The target was high mobility group protein B2 from Folsomia candida, with the sequence: MGKNTDPDAPKRPLSAFFLFSGEMRPKIRKENPGLSLGEMGKELGKRWASIDAASKKKYEKTAAAAKLEYQEKMAKYKGTKSSPAKGRRKIE

The starting binder was a nanobody of 112 residues: EVQLVESGGGLVQAGGSLRLSCVASGINISNYGLAWYRQPPGNERDWVATIVGSVTLYADSVKGRFTVSRDNAKNTLYLQMNSLEPEDTATYYCWDYYDDIWGQGTLVTVSS

Co-folded model of the target and the binder:
């Protein structure tokens, strides 16, 4: 996976899990000082798997809205800019 | 190089308002997911708000009082803080989700 260096290129939307992680990481740190990165990742995944439906829907709605905006921006970006020669995988 | 520089902090009385700024360089904030965090004295950083495109999320403790916005022409993220309480006292940081870059922080002190 290559890094897109075009500053005008839209950034990939943040996933619902990433949004959840941003809010939850400080809370987990307070409850469990000294967790390693790996331990933090496991704890985030565990809490995400057991999250209540209402809270999960909050993050999913936010991520879905961000994804729609990304798709709209990407369509405009492709229509107004020369793309790099690198292609996506063609066989699917 | 990506840099984030916060400003606008200071001393304010409870019930007051303050607007923080985060000036970005090396990125185009209109295409970025950005967040505000705060670190109360002697505590860990807490998440405050996130903005991705036009979509925002707020911590429950600040909903209705704080508003995130941005000015794409100035490449600046704002945090408008109203109805401030002593518990809002903290160093406020802006954060770049994609590059994992923090600003230096700006201190907000809310006196009772």
């Amino acid at each position: 996976m290559g890094k897109n260096t075009d500053p005008d290129a839209p950034k990939r939307p943040l996933s619902a899990f990433f949004l959840f992680s941003g809010e939850m990481r400080p809370k987990i740190r307070k409850e469990n000082p000294g967790l390693s990165l790996g331990e933090m990742g496991k704890e985030l995944g565990k809490r995400w798997a057991s999250i209540d439906a209402a809270s999960k829907k909050k993050y999913e709605k936010t991520a879905a809205a961000a994804k729609l905006e990304y798709q709209e921006k990407m369509a405009k970006y492709k229509g107004t800019k020369s793309s790099p020669a690198k292609g996506r995988r063609k066989i699917e | 190089e990506v840099q984030l520089v916060e400003s606008g902090g200071g001393l304010v009385q409870a019930g007051g308002s303050l607007r923080l700024s985060c000036v970005a360089s090396g990125i185009n904030i209109s295409n970025y997911g950005l967040a505000w965090y705060r670190q109360p004295p002697g505590n860990e950083r807490d998440w405050v708000a996130t903005i991705v495109g036009s979509v925002t999320l707020y911590a429950d403790s600040v909903k209705g009082r704080f508003t995130v916005s941005r000015d794409n022409a100035k490449n600046t993220l704002y945090l408008q803080m109203n109805s401030l309480e002593p518990e809002d006292t903290a160093t406020y940081y802006c954060w770049d989700y994609y590059d994992d870059i923090w600003g230096q922080g700006t201190l907000v002190t809310v006196s009772s």

The site comprised a target loop around Asp8 to Leu14 and two helical stretches, Phe18 to Lys30 and Lys58 to Lys73. In the starting model, the binder's CDR1 and CDR3 met the loop, CDR2 lay mainly along the second stretch, and framework residues covered the first. Residues are numbered sequentially along each chain, not by an antibody scheme. All structures and changes in binding described here were computed, and none was measured in the laboratory.

The first mutant, G53N/L57I/Y97F, appeared detrimental to predicted binding. In the starting binder, Gly53 had grazed target Glu69 and Lys73, Leu57 had rested against target Leu19, Lys58 and Thr62, and Tyr97 had met target Leu14. The mutant could not be placed reliably, and the loss could not be assigned to any one edit.

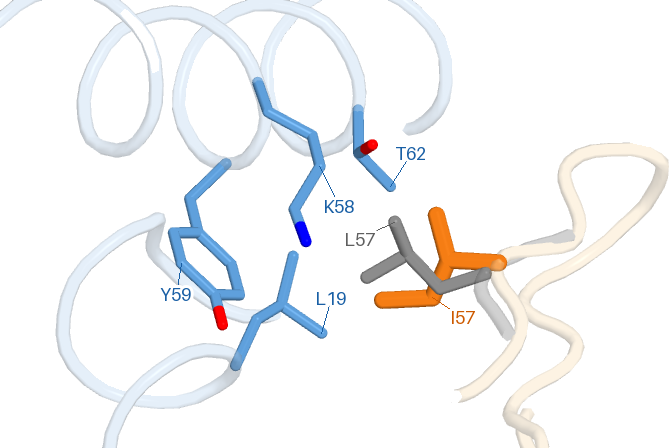
Binder edit L57I is shown near target Leu19, Lys58 and Thr62, with the old side chain in gray, the new one in orange and target residues in blue. Only one of the repeated predictions is pictured each time, with dashes for its possible hydrogen bonds; only those that persist from model to model count as bonds in the text.

With V52E/G53F/L57Q, the binder's modelled hold on the target became looser. Binder Val52 had sat against the nonpolar target residues Leu14 and Ala66, where a carboxylate would probably be costly to bury. However, the mutant also added a ring at 53 and an amide at 57, and it yielded no dependable structure.

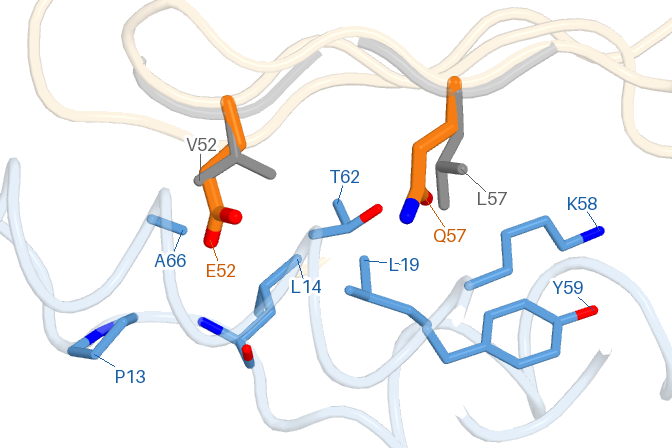
V52E and L57Q are overlaid on the earlier design's pose, near target Leu14, Leu19, Thr62 and Ala66.

V55Y was predicted to weaken binding to the target. The compact binder valine had lain against target Thr62 and Ala65. A long phenolic side chain may have been difficult to fit so close to the helix, although its position remained uncertain.

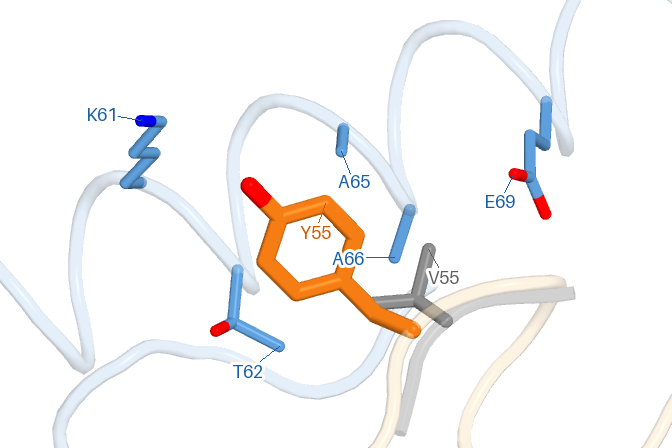
V55Y is shown beside target Thr62, Ala65, Ala66 and Glu69.

Modelling suggested that, upon N31T/Y97D/Y98P, the binder lost a great deal of affinity. Binder Asn31 and Tyr98 had hydrogen-bonded to the backbone of target Asp8 and Arg12, respectively, and both binder tyrosines had touched target Leu14. No credible arrangement emerged, plausibly because several attachments to the same loop were disturbed together.

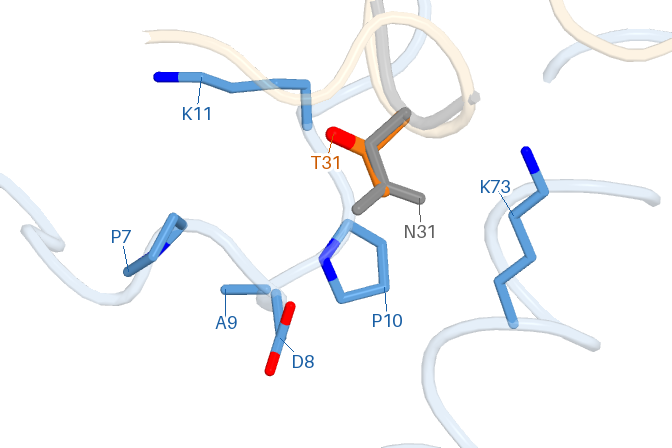
N31T is overlaid on the earlier design's pose, near target Asp8, Pro10 and Lys11.

Y97G reduced computed target engagement relative to the starting design. Glycine removed the side chain that had covered target Leu14 and may also have made CDR3 more flexible. The modelled complex was too uncertain to distinguish these explanations.

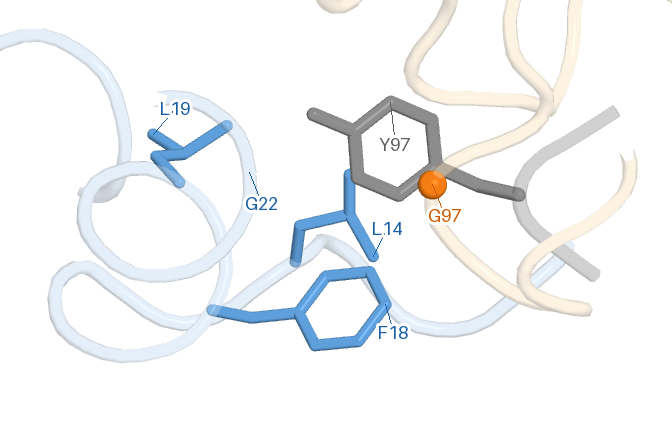
Y97G is shown with target Leu14, Phe18 and Leu19.

With Y98L, the binder was expected to bind less tightly. Its Tyr98 had both leaned on target Lys11 and Leu14 and hydrogen-bonded to the backbone of target Arg12. The new contacts were unresolved, but a leucine side chain offers neither a flat ring nor a polar group, and either omission could have mattered.

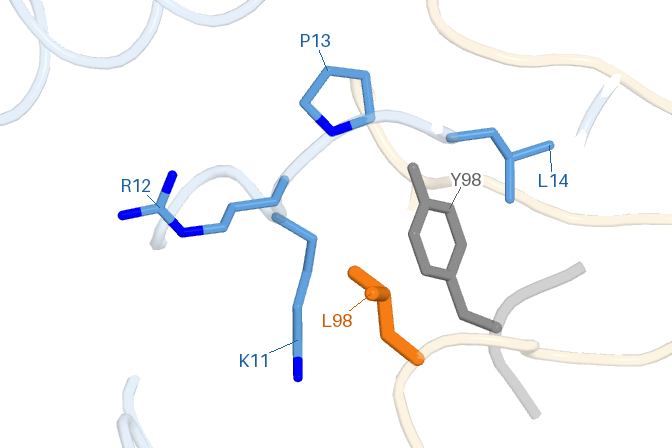
Y98L is shown against target Lys11, Arg12 and Leu14.

Y32S appeared inconsequential for predicted binding. Binder Tyr32 had packed against target Lys11, whereas the serine scarcely reached it, which suggested that this contact contributed little. The edit was not carried forward.

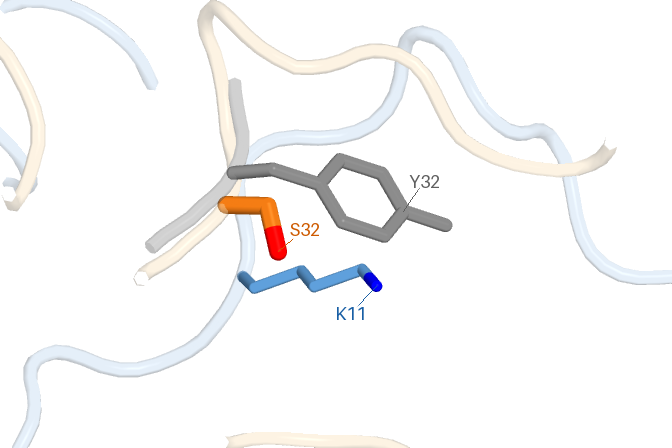
Y32S is shown next to target Lys11.

When L57I was made alone, the computed hold on the target loosened. Isoleucine is about as hydrophobic as leucine but branches nearer the backbone, so it may have fitted less well among target Leu19, Lys58 and Thr62 in this background. No reliable placement was obtained, and the starting sequence remained the best design so far.

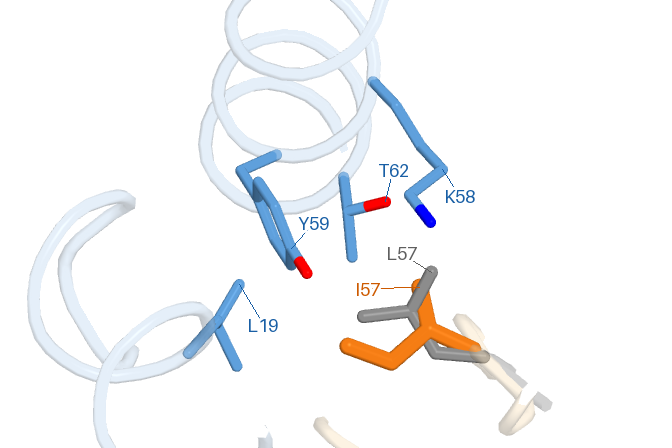
L57I is shown among target Leu19, Lys58, Tyr59 and Thr62.

Y98W weakened binding in the prediction. Tryptophan preserved an aromatic surface, but enlarged it and lacked the tyrosine's hydroxyl. Its contacts could not be established, though the result implied that aromaticity alone was insufficient beside target Lys11, Arg12 and Leu14.

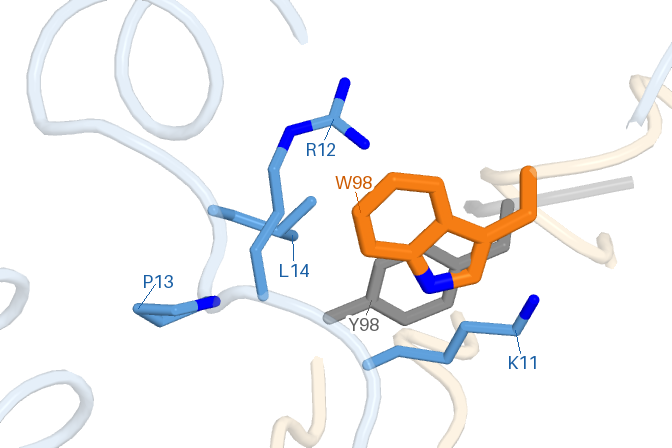
Y98W is shown alongside target Lys11 to Leu14.

Modelling suggested that, upon G53L, the binder gained affinity. Where glycine had only brushed target Glu69 and Lys73, leucine packed against both and also reached target Tyr70. It probably filled vacant space, since the methylene groups of charged residues, like an aromatic ring, can provide a nonpolar surface. This mutant became the best design so far.

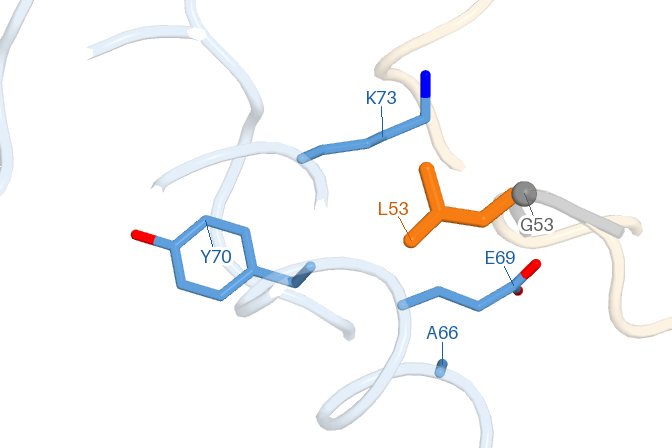
G53L is shown with target Glu69, Tyr70 and Lys73.

Adding L57I to the G53L design sharply reduced predicted target engagement. Binder Leu57 had here contacted target Leu19, Tyr59 and Thr62, and the isoleucine mutant found no well-defined position. The added packing at 53 was evidently not enough to offset the altered branching at 57.

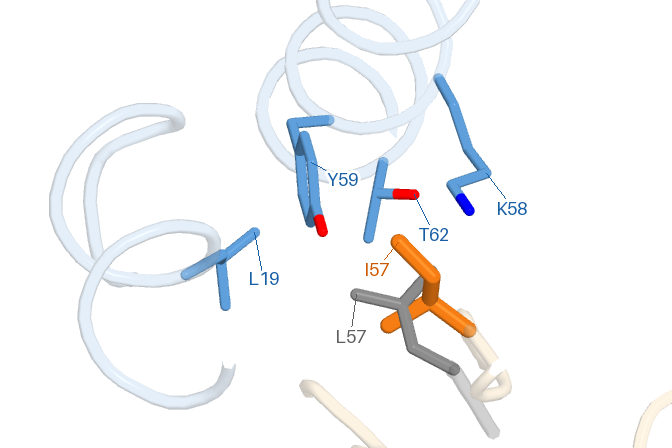
L57I is shown near target Leu19, Tyr59 and Thr62.

With N31Y/L53N/Y98Q, the binder was predicted to bind far less tightly. The edits replaced the asparagine that bonded to the backbone of target Asp8, the leucine lying against target Tyr70, and the tyrosine that bonded to the backbone of target Arg12. Any of these could have contributed, and no trustworthy structure was available to separate them.

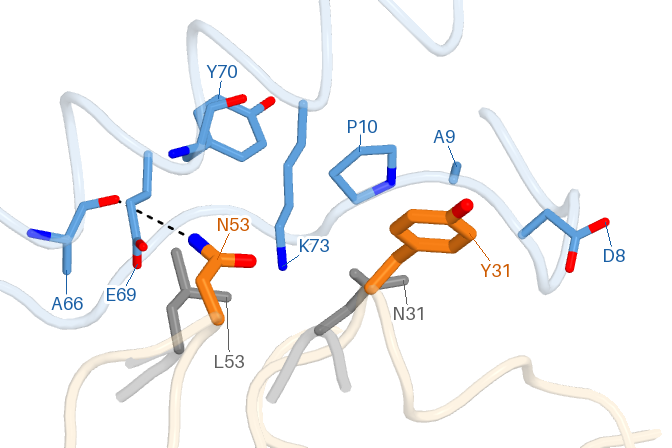
N31Y and L53N are shown with target Asp8, Pro10, Glu69, Tyr70 and Lys73.

Y97V appeared to make little difference to computed binding. Valine touched target Leu14 and Phe18, just as tyrosine had in the G53L design. Set beside the earlier glycine result, this suggested that position 97 needed some nonpolar bulk but not a ring. The G53L design remained the best so far.

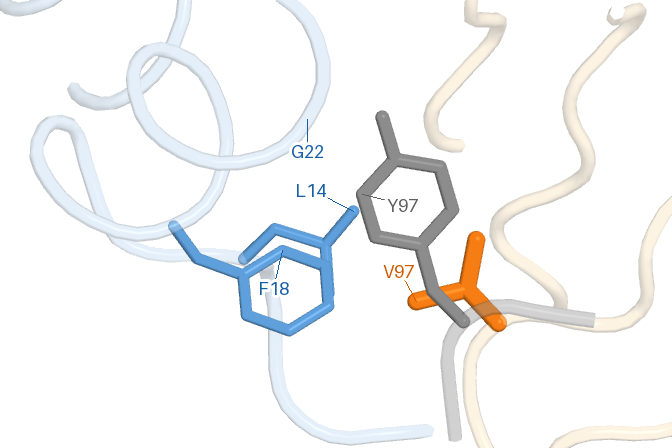
Y97V is shown beside target Leu14, Phe18 and Gly22.

The combination V55H/L57I/Y97V tightened the binder's modelled hold on the target. Binder His55 kept the valine's contacts with target Ala65 and Ala66, gave up Thr62 and formed a hydrogen bond to Glu69. Binder Ile57 lay against target Lys58 and Tyr59, having left Leu19 and Thr62, while binder Val97 still met target Leu14 and Phe18. Elsewhere, binder Asn31 gained a hydrogen bond to the backbone of target Pro7 and binder Asp60 a salt bridge with target Lys58, whereas binder Asn28 lost its hydrogen bond to target Asp8.

The histidine's new bond, or a small resettling of the interface, may explain why isoleucine was now tolerated. V55H was never tested alone, however, so the gain belonged to the combination. All three edits were carried forward with G53L.

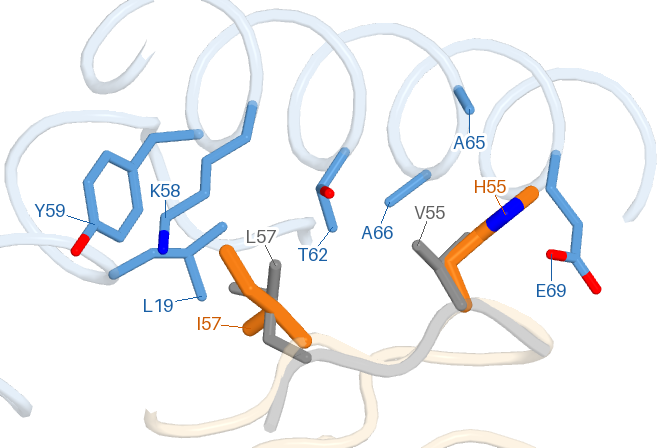
V55H and L57I are shown along target Lys58, Tyr59, Ala65, Ala66 and Glu69.

Y98E was predicted to weaken binding severely. In the best design so far, binder Tyr98 had lain across target Lys11, Arg12 and Leu14 while maintaining its hydrogen bond to the Arg12 backbone. Glutamate might seem suited to these basic neighbours, but the mutant could not be positioned with confidence, and complementary charge apparently did not replace the tyrosine's fit.

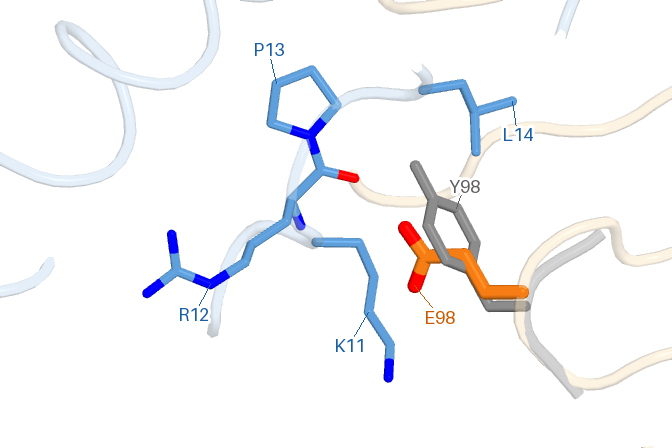
Y98E is overlaid on the earlier design's pose, near target Lys11, Arg12 and Leu14.

Modelling suggested that, upon D99E, the binder gained affinity, and the edit was kept. Binder Asp99 had contacted target Lys3, whereas the longer glutamate made only a glancing contact with target Lys11. These contacts did not explain the improvement.

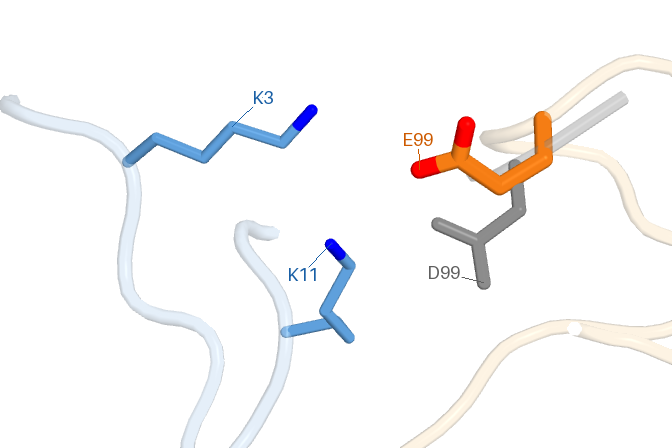
D99E is shown with target Lys3 and Lys11.

The best design overall carried G53L/V55H/L57I/Y97V/D99E: EVQLVESGGGLVQAGGSLRLSCVASGINISNYGLAWYRQPPGNERDWVATIVLSHTIYADSVKGRFTVSRDNAKNTLYLQMNSLEPEDTATYYCWDVYEDIWGQGTLVTVSS

Its predicted binding was far better than that of the starting nanobody, although confidence in the modelled interface was only moderate.

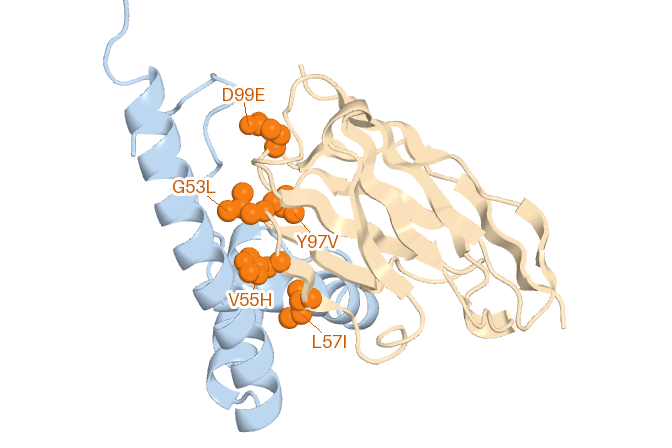
The whole final complex is shown with the target in pale blue, the binder in pale orange and the side chains that differ from the start as orange spheres.

Taken together, the predictions favoured a binder that held the target loop through hydrogen bonds to its backbone and fitted nonpolar side chains closely against the helices. At the loop, binder Tyr98 was preferred to leucine, tryptophan and glutamate, probably because it combined packing with a bond to target Arg12. Binder Asn31 also bonded to the loop backbone, although it was only ever replaced alongside other edits. Valine or tyrosine served at binder position 97, against target Leu14 and Phe18, whereas the ring at binder position 32 seemed dispensable. Glutamate was favoured over aspartate at 99 for reasons that remained unclear.

Along the helices, the models favoured binder Leu53 against target Glu69, Tyr70 and Lys73, with binder Val52 retained against target Leu14 and Ala66, and binder Ser54 and His55 hydrogen-bonding to target Glu69. The unedited framework residues Tyr37, Glu44 and Trp47 covered the target between Gly22 and Lys30, but their importance was not tested. The predictions argued against replacing binder Tyr98, against glycine at 97 and against tyrosine at 55. They also disfavoured isoleucine at 57 as a lone edit, accepting it only in the company of His55 and Val97.